Q: The target is an AraC family transcriptional regulator from Pseudomonadota, possibly a single domain of it: MPICPPFFETVAIPQDRSLLVFDRRLPEFPFNWHYHPEFELTLTVGSRGMRFVGDDVGQYDDCDLVLIAPNVPHAFQSQELLRGASEHRAVVSWFAQGWIEGLIRLVPELSQVAGLLAEARRGLRFAPETAGRLRARILSLGALAPLEQVMGLQGLLAELAASDRTPLASGEVLVSNLPHDRLRLQKVLDHLHATYDQPLRLRPICDLVHLTESQLQRVFKRSTRMSITAYVAQLRLGRACQMLAQTEAPIGQIAQDSGFPDAAEFARRFRQARGVTPTAYRKAFRGGL

The starting minibinder is: MRPLLQFIGVQANIGSISDRALRLLRRKYGKEELLEALEYFAREYRDDPEAYSFARRVIRRVR

Modelled complex:
Amino acid sequence: MPICPPFFETVAIPQDRSLLVFDRRLPEFPFNWHYHPEFELTLTVGSRGMRFVGDDVGQYDDCDLVLIAPNVPHAFQSQELLRGASEHRAVVSWFAQGWIEGLIRLVPELSQVAGLLAEARRGLRFAPETAGRLRARILSLGALAPLEQVMGLQGLLAELAASDRTPLASGEVLVSNLPHDRLRLQKVLDHLHATYDQPLRLRPICDLVHLTESQLQRVFKRSTRMSITAYVAQLRLGRACQMLAQTEAPIGQIAQDSGFPDAAEFARRFRQARGVTPTAYRKAFRGGL
Amino acid sequence: MRPLLQFIGVQANIGSISDRALRLLRRKYGKEELLEALEYFAREYRDDPEAYSFARRVIRRVR
Repeated sequence: MPICPPFFETVAIPQDRSLLVFDRRLPEFPFNWHYHPEFELTLTVGSRGMRFVGDDVGQYDDCDLVLIAPNVPHAFQSQELLRGASEHRAVVSWFAQGWIEGLIRLVPELSQVAGLLAEARRGLRFAPETAGRLRARILSLGALAPLEQVMGLQGLLAELAASDRTPLASGEVLVSNLPHDRLRLQKVLDHLHATYDQPLRLRPICDLVHLTESQLQRVFKRSTRMSITAYVAQLRLGRACQMLAQTEAPIGQIAQDSGFPDAAEFARRFRQARGVTPTAYRKAFRGGL
Repeated sequence: MRPLLQFIGVQANIGSISDRALRLLRRKYGKEELLEALEYFAREYRDDPEAYSFARRVIRRVR
């Protein structure tokens, strides 16, 4: 039962776009404790589970609407499909801090959005009535042409700024505000999450945090209660499980793309960790037909 | 116990837990189980001053 630091997640907003809308549909939302520099507006649909934002833990339900500011750690972990739902769904809109701040500077009529965005440093949950009223617009946002997505997001933010909301975290819990020792651990974790699919090299990590290999291993084990090697193996297996569930890729390709040195090692590690073969896992996961 | 220890591990890295989160955990698991998990966590992390201090502070808030 380790200390669980959030990891940095790259959100790839295309260079020719101001926002990215992702309609996330999964058989379950696994625990994914992370942060990123983008604002996140998330509406959950057909799903019930646990919501983690900063130092807050709460339940989310159908039509839960949340706004999260840059670098606030967060996770949504599903527990139950709601009646009538065939999958857990979250419609996630990401947009850059610099973009929205620039827009507000140019458009004085958006000034109350600045207050909303500042409050989102604690995470904001909107009243169910507000979420219900905006549900259809949020669900359709990603299907609009790019210009209409930008216009739609602005309209949504303006309405949200005038709507009832509740702060989630007890204060502004940003990864950048953690104590020095936690920031060092955070840098290690961010590196591992960015590179787990490549051969593990300790030297770059040692250089990043100014530790020897023995110091690095000790610091990492103290907080996480596992070795760096074991942690990377878990990341690789998690990626492999995702690919087995969501793609038709051959097992050997999944092993390679997840960072395992060969398919035999992958199969051995996977069976040791999951109790079944990768093929059996894929069949059982999809057997929900 | 395992889901409760996961929640504690998440909040131990942050170094705080909101009053609403504590009320949820206390309601879901009960005061006695919550205290048992926090005491167990504190003992496991007695060599990590920040994690230990966090656990002791939360124990005081639950009691």

A: All structures and binding effects here are computed, not measured.

Q: How does N13R, in the binder's first helix, alter the predicted interaction?

A: It is greatly diminished. Binder Asn13 rests against target Cys4 and Pro5, whereas with arginine the model finds no reliable binding arrangement. A long, charged side chain may not fit beside this stretch of the target.

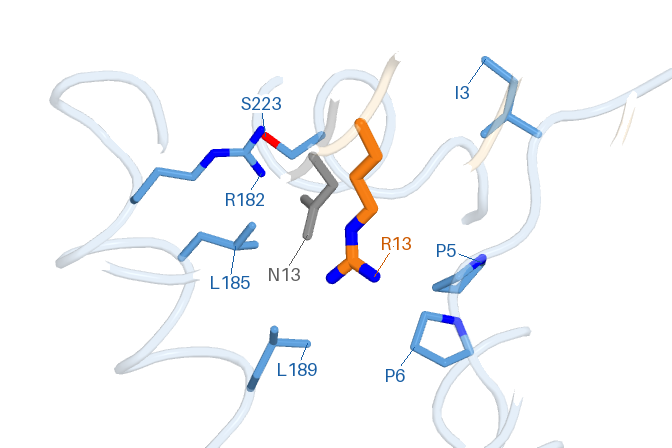
N13R near target Pro5, Pro6 and Arg182, with the old side chain gray, the new one orange and target residues blue. Dashes in these pictures mark polar contacts in a single prediction; the text goes by what most predictions agree on, which may be fewer bonds.

Q: Is N13L predicted to bind less well than the reference, the best design so far?

A: Yes, far less well, again with no dependable placement. Leucine is uncharged, so charge cannot explain both losses. The spot beside target Cys4 and Pro5 seems to suit asparagine's small, polar side chain.

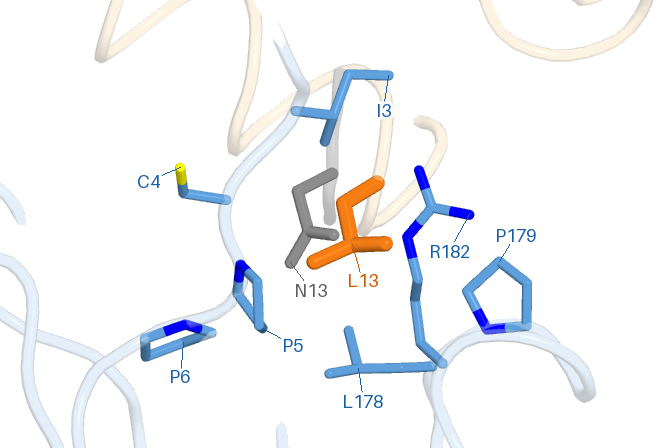
N13L with target Cys4, Pro5 and Pro6.

Q: Weaker or stronger in the model: the binder with Q11K?

A: Much weaker. Binder Gln11, in the first helix, lies against target Asp55. Lysine might seem a natural partner for that acid, but no credible complex emerges, and the contacts do not say why.

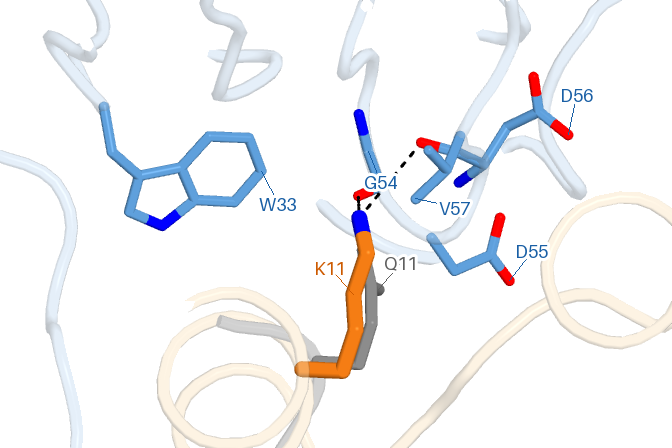
Q11K with target Trp33, Gly54 and Asp55.

Q: Is A51K, in the fourth helix, likely to hurt the interaction?

A: Yes, the predicted harm is large. Binder Ala51 only grazes target Ile3, yet lysine leaves the binding arrangement uncertain. Crowding, or repulsion from nearby target Arg182, could be responsible.

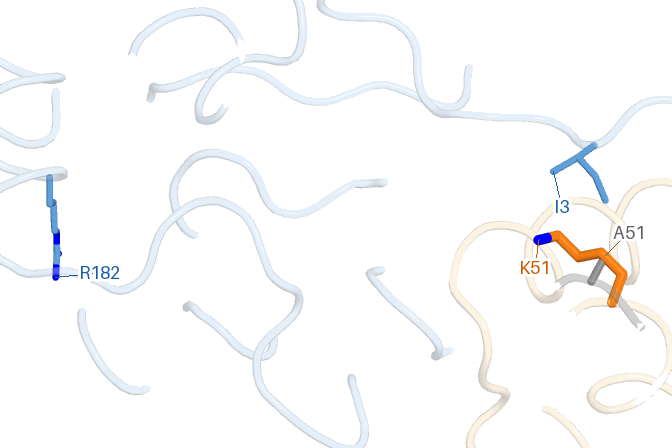
A51K with target Ile3 and Arg182.

Q: Does L24F bring stronger predicted binding?

A: Yes, stronger binding is predicted. Binder Leu24, in the second helix, covers target Val57 and Gly58; phenylalanine keeps both and reaches Met50 and Gln59. The broad ring probably covers these strands more fully, although binder Ser18 stops packing against target Asp56, and binder Tyr45 against target Pro2. L24F joins the reference.

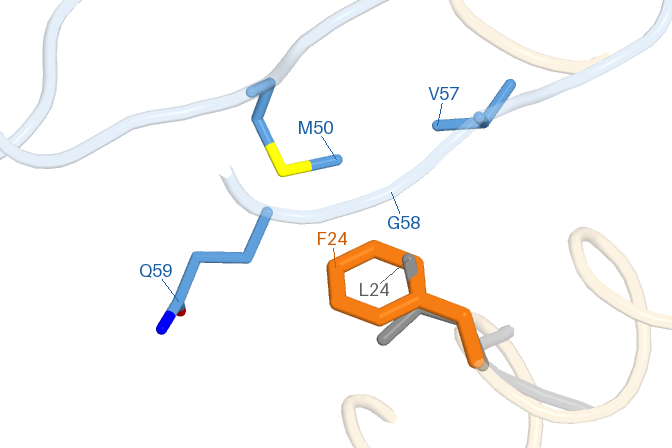
L24F with target Met50, Val57, Gly58 and Gln59.

Q: What does Q11N do to the modelled interaction?

A: It leaves it about the same. Asparagine trades glutamine's packing against target Asp55 for a hydrogen bond to that residue's backbone. Binder Phe7, Ile14 and Ser18 gain contacts too, without net benefit, so the reference keeps Gln11.

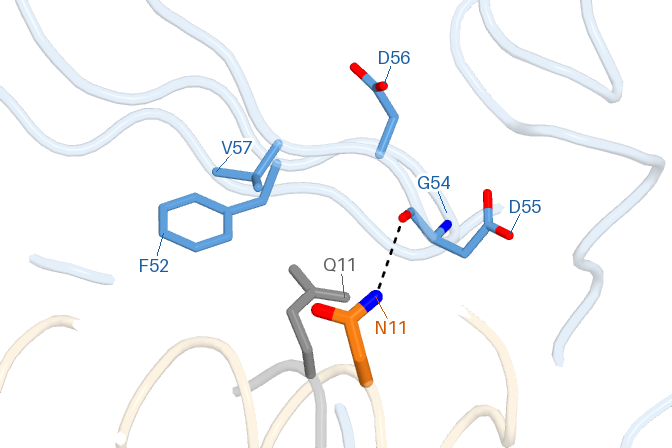
Q11N with target Gly54, Asp55 and Val57.

Q: Is the V10Y variant expected to bind less well than the reference?

A: No, about as well. Binder Val10, in the first helix, nestles against target Cys4, Phe31 and Trp33. Tyrosine keeps Trp33 and otherwise meets Pro6, Gly54, Asp55 and Pro73. The binder shifts, losing the backbone hydrogen bond between its Gly9 and target Cys4. Gains and losses apparently cancel, and Val10 stays.

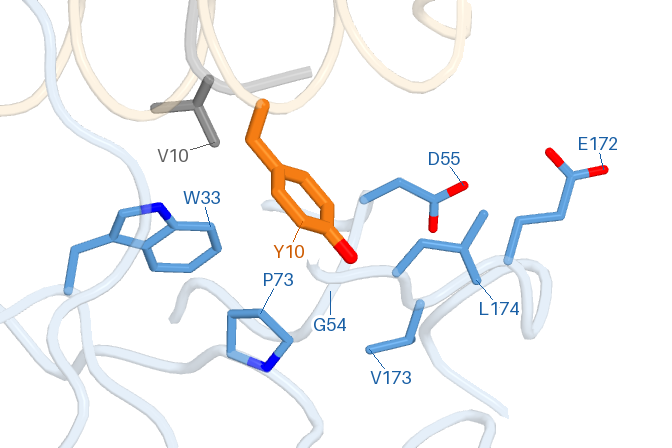
V10Y with target Trp33, Gly54, Asp55 and Pro73.

Q: With A21G, is predicted binding weaker or stronger?

A: Stronger. Binder Ala21, in the second helix, presses against target Asp56 and Val57, which glycine hardly reaches. Meanwhile binder Ser18 and Tyr45 recover the packing lost with L24F. Removing the methyl group may let the binder settle closer. A21G is carried forward.

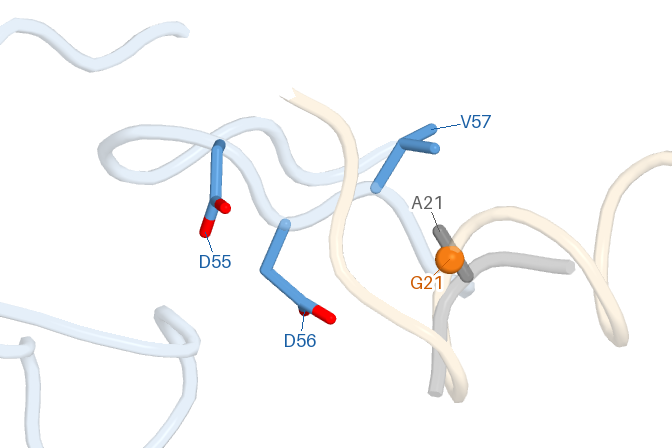
A21G with target Asp55, Asp56 and Val57.

Q: Would Q11M be expected to hurt the interaction?

A: No, it should help. Methionine lies against target Asp55 just as glutamine does, so the contacts do not explain the gain. A flexible, nonpolar side chain may be easier to bury here than an amide. The reference now includes Q11M.

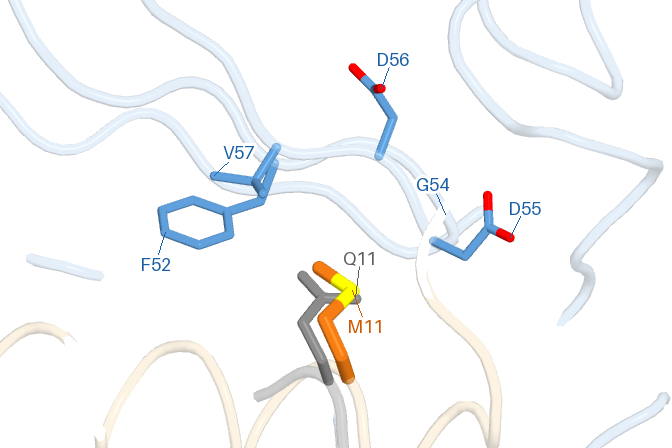
Q11M with target Phe52, Asp55 and Val57.

Q: Does V10E strengthen binding in the model?

A: No, predicted binding weakens. Glutamate keeps valine's neighbors, target Cys4, Phe31 and Trp33, and adds a hydrogen bond to Trp33. However, binder Gly9 and Asn13 lose their hold on target Cys4, and binder Glu44 loses its hydrogen bond to target Arg225. This largely nonpolar patch probably accepts valine or tyrosine more readily than a charge.

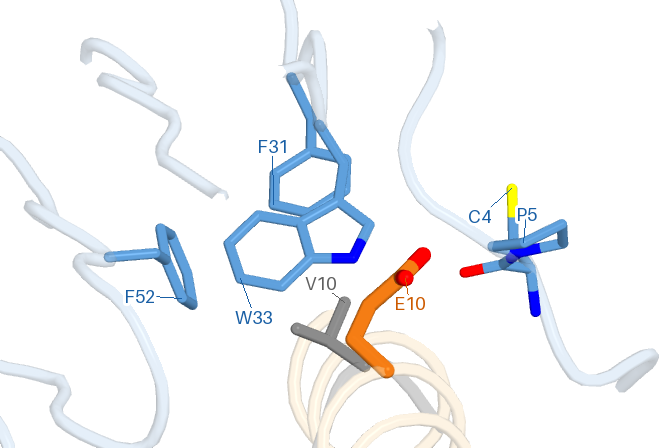
V10E with target Cys4, Phe31 and Trp33.

Q: How does I14A change the computed interaction?

A: It is diminished. Binder Ile14, in the first helix, spans target Trp33, Asp55 and Val173, while alanine retains only Asp55. The lost hydrophobic packing is the likely cost.

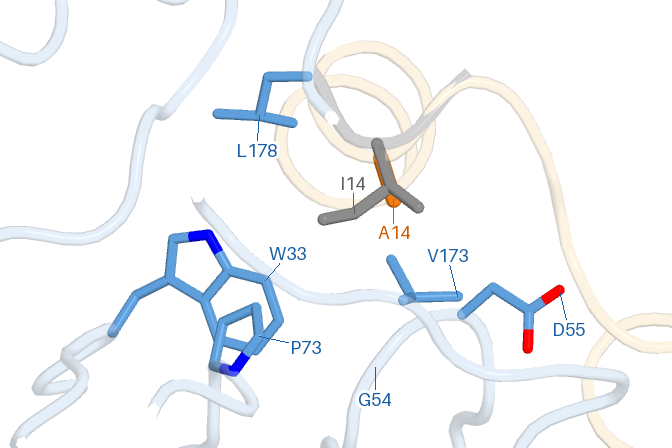
I14A with target Trp33, Asp55 and Val173.

Q: Does the M11D variant bind less well than the reference in the prediction?

A: Yes, far less well. Methionine's packing on target Asp55 gives way to glancing contact with Gly54, Asp55 and Val57. The two acids may repel, but since lysine also fares badly and similarly sized asparagine is tolerated, this position appears to disfavor either charge.

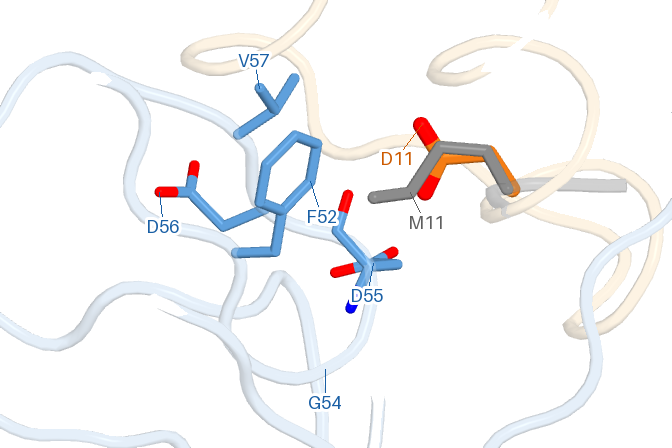
M11D with target Gly54, Asp55 and Val57.

Q: Weaker or stronger, as modelled: the binder with I17E?

A: Much weaker. Binder Ile17, in the loop after the first helix, only brushes target Asp55 and Val57, and with glutamate no trustworthy complex appears. An acid near Asp55 may be unfavorable, or isoleucine may support the loop's shape.

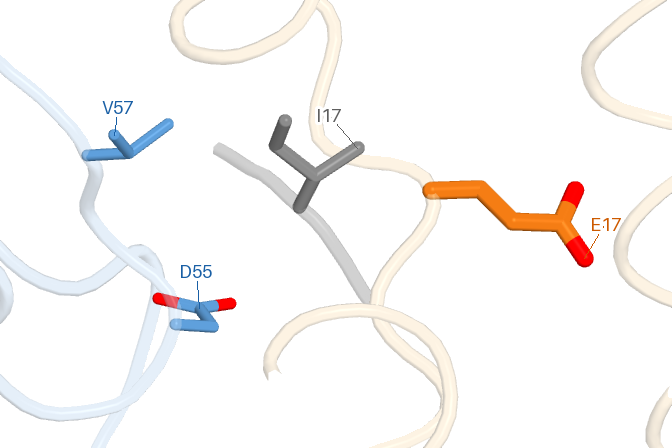
I17E with target Asp55 and Val57.

Q: Is E50Q likely to hurt the interaction?

A: No, it is predicted to stay about the same. Binder Glu50, in the fourth helix, sits near the like charge of target Asp181, and glutamine turns that into a hydrogen bond. The pairing looks better but seems to matter little, perhaps because water screens it. The reference keeps Glu50.

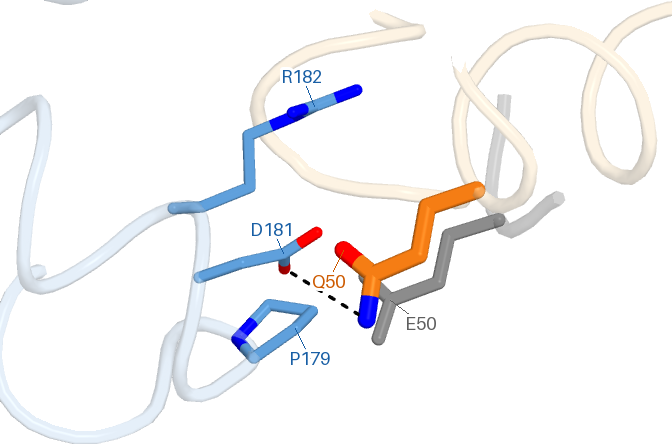
E50Q with target Asp181 and Arg182.

Q: Does I14G yield stronger predicted binding than the reference?

A: No, the model has it weakening. Glycine gives up isoleucine's packing on target Trp33, Asp55 and Val173 and only skims Leu178. Binder Tyr45 also loses its hydrogen bond to the backbone of target Ser223. As with alanine, the site seems to need more nonpolar bulk.

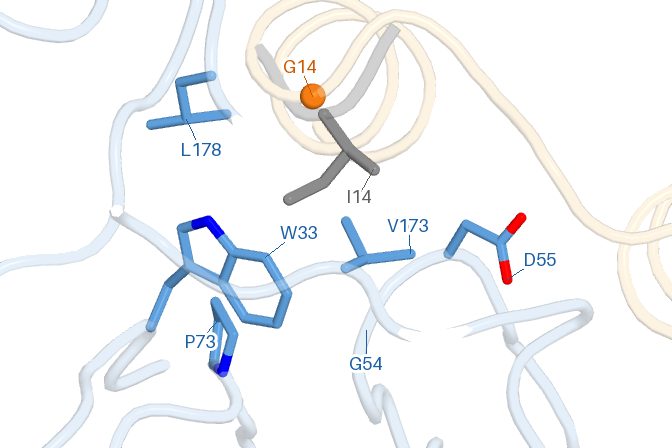
I14G with target Trp33, Val173 and Leu178.

Q: Which design comes out best across these steps?

A: The one combining L24F, A21G and Q11M, predicted to bind far better than the start: MRPLLQFIGVMANIGSISDRGLRFLRRKYGKEELLEALEYFAREYRDDPEAYSFARRVIRRVR

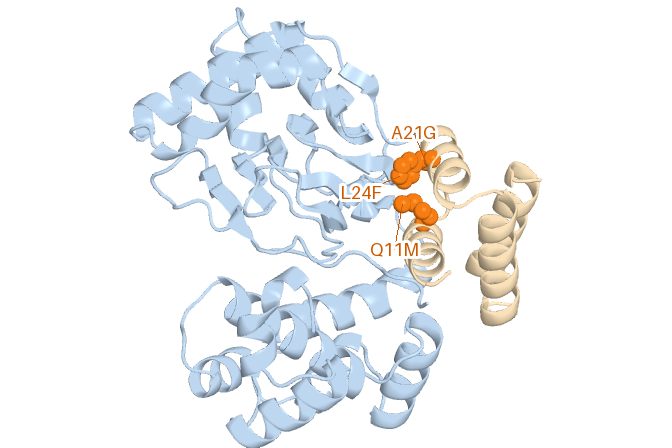
The whole final complex, with the target pale blue, the binder pale orange and side chains that differ from the start as orange spheres.

Q: What does this target want from a binder?

A: The predictions favor a largely nonpolar first helix: Val10 against target Cys4, Phe31 and Trp33, a bulky Ile14 against Trp33 and Val173, and neutral Met11 against Asp55. The compact, polar Asn13 is preferred beside target Cys4 and Pro5. In the second helix, they favor aromatic Phe24 over target Met50 and Val57 to Gln59, together with minimal bulk at position 21.

Other modelled contacts are never mutated, so their importance is untested. Binder Phe7 packs against target Met50 and Phe52; binder Ser16, Ser18 and Arg20 make polar contacts with the target's Asp55 and Asp56 pair; and binder Tyr45 meets target Ile3 and Arg225.

The predictions argue against either charge at binder position 11, glutamate at 10 or 17, lysine at 51, larger side chains at 13 and small ones at 14. An added hydrogen bond, as with Q11N, V10E or E50Q, does not by itself improve predicted binding.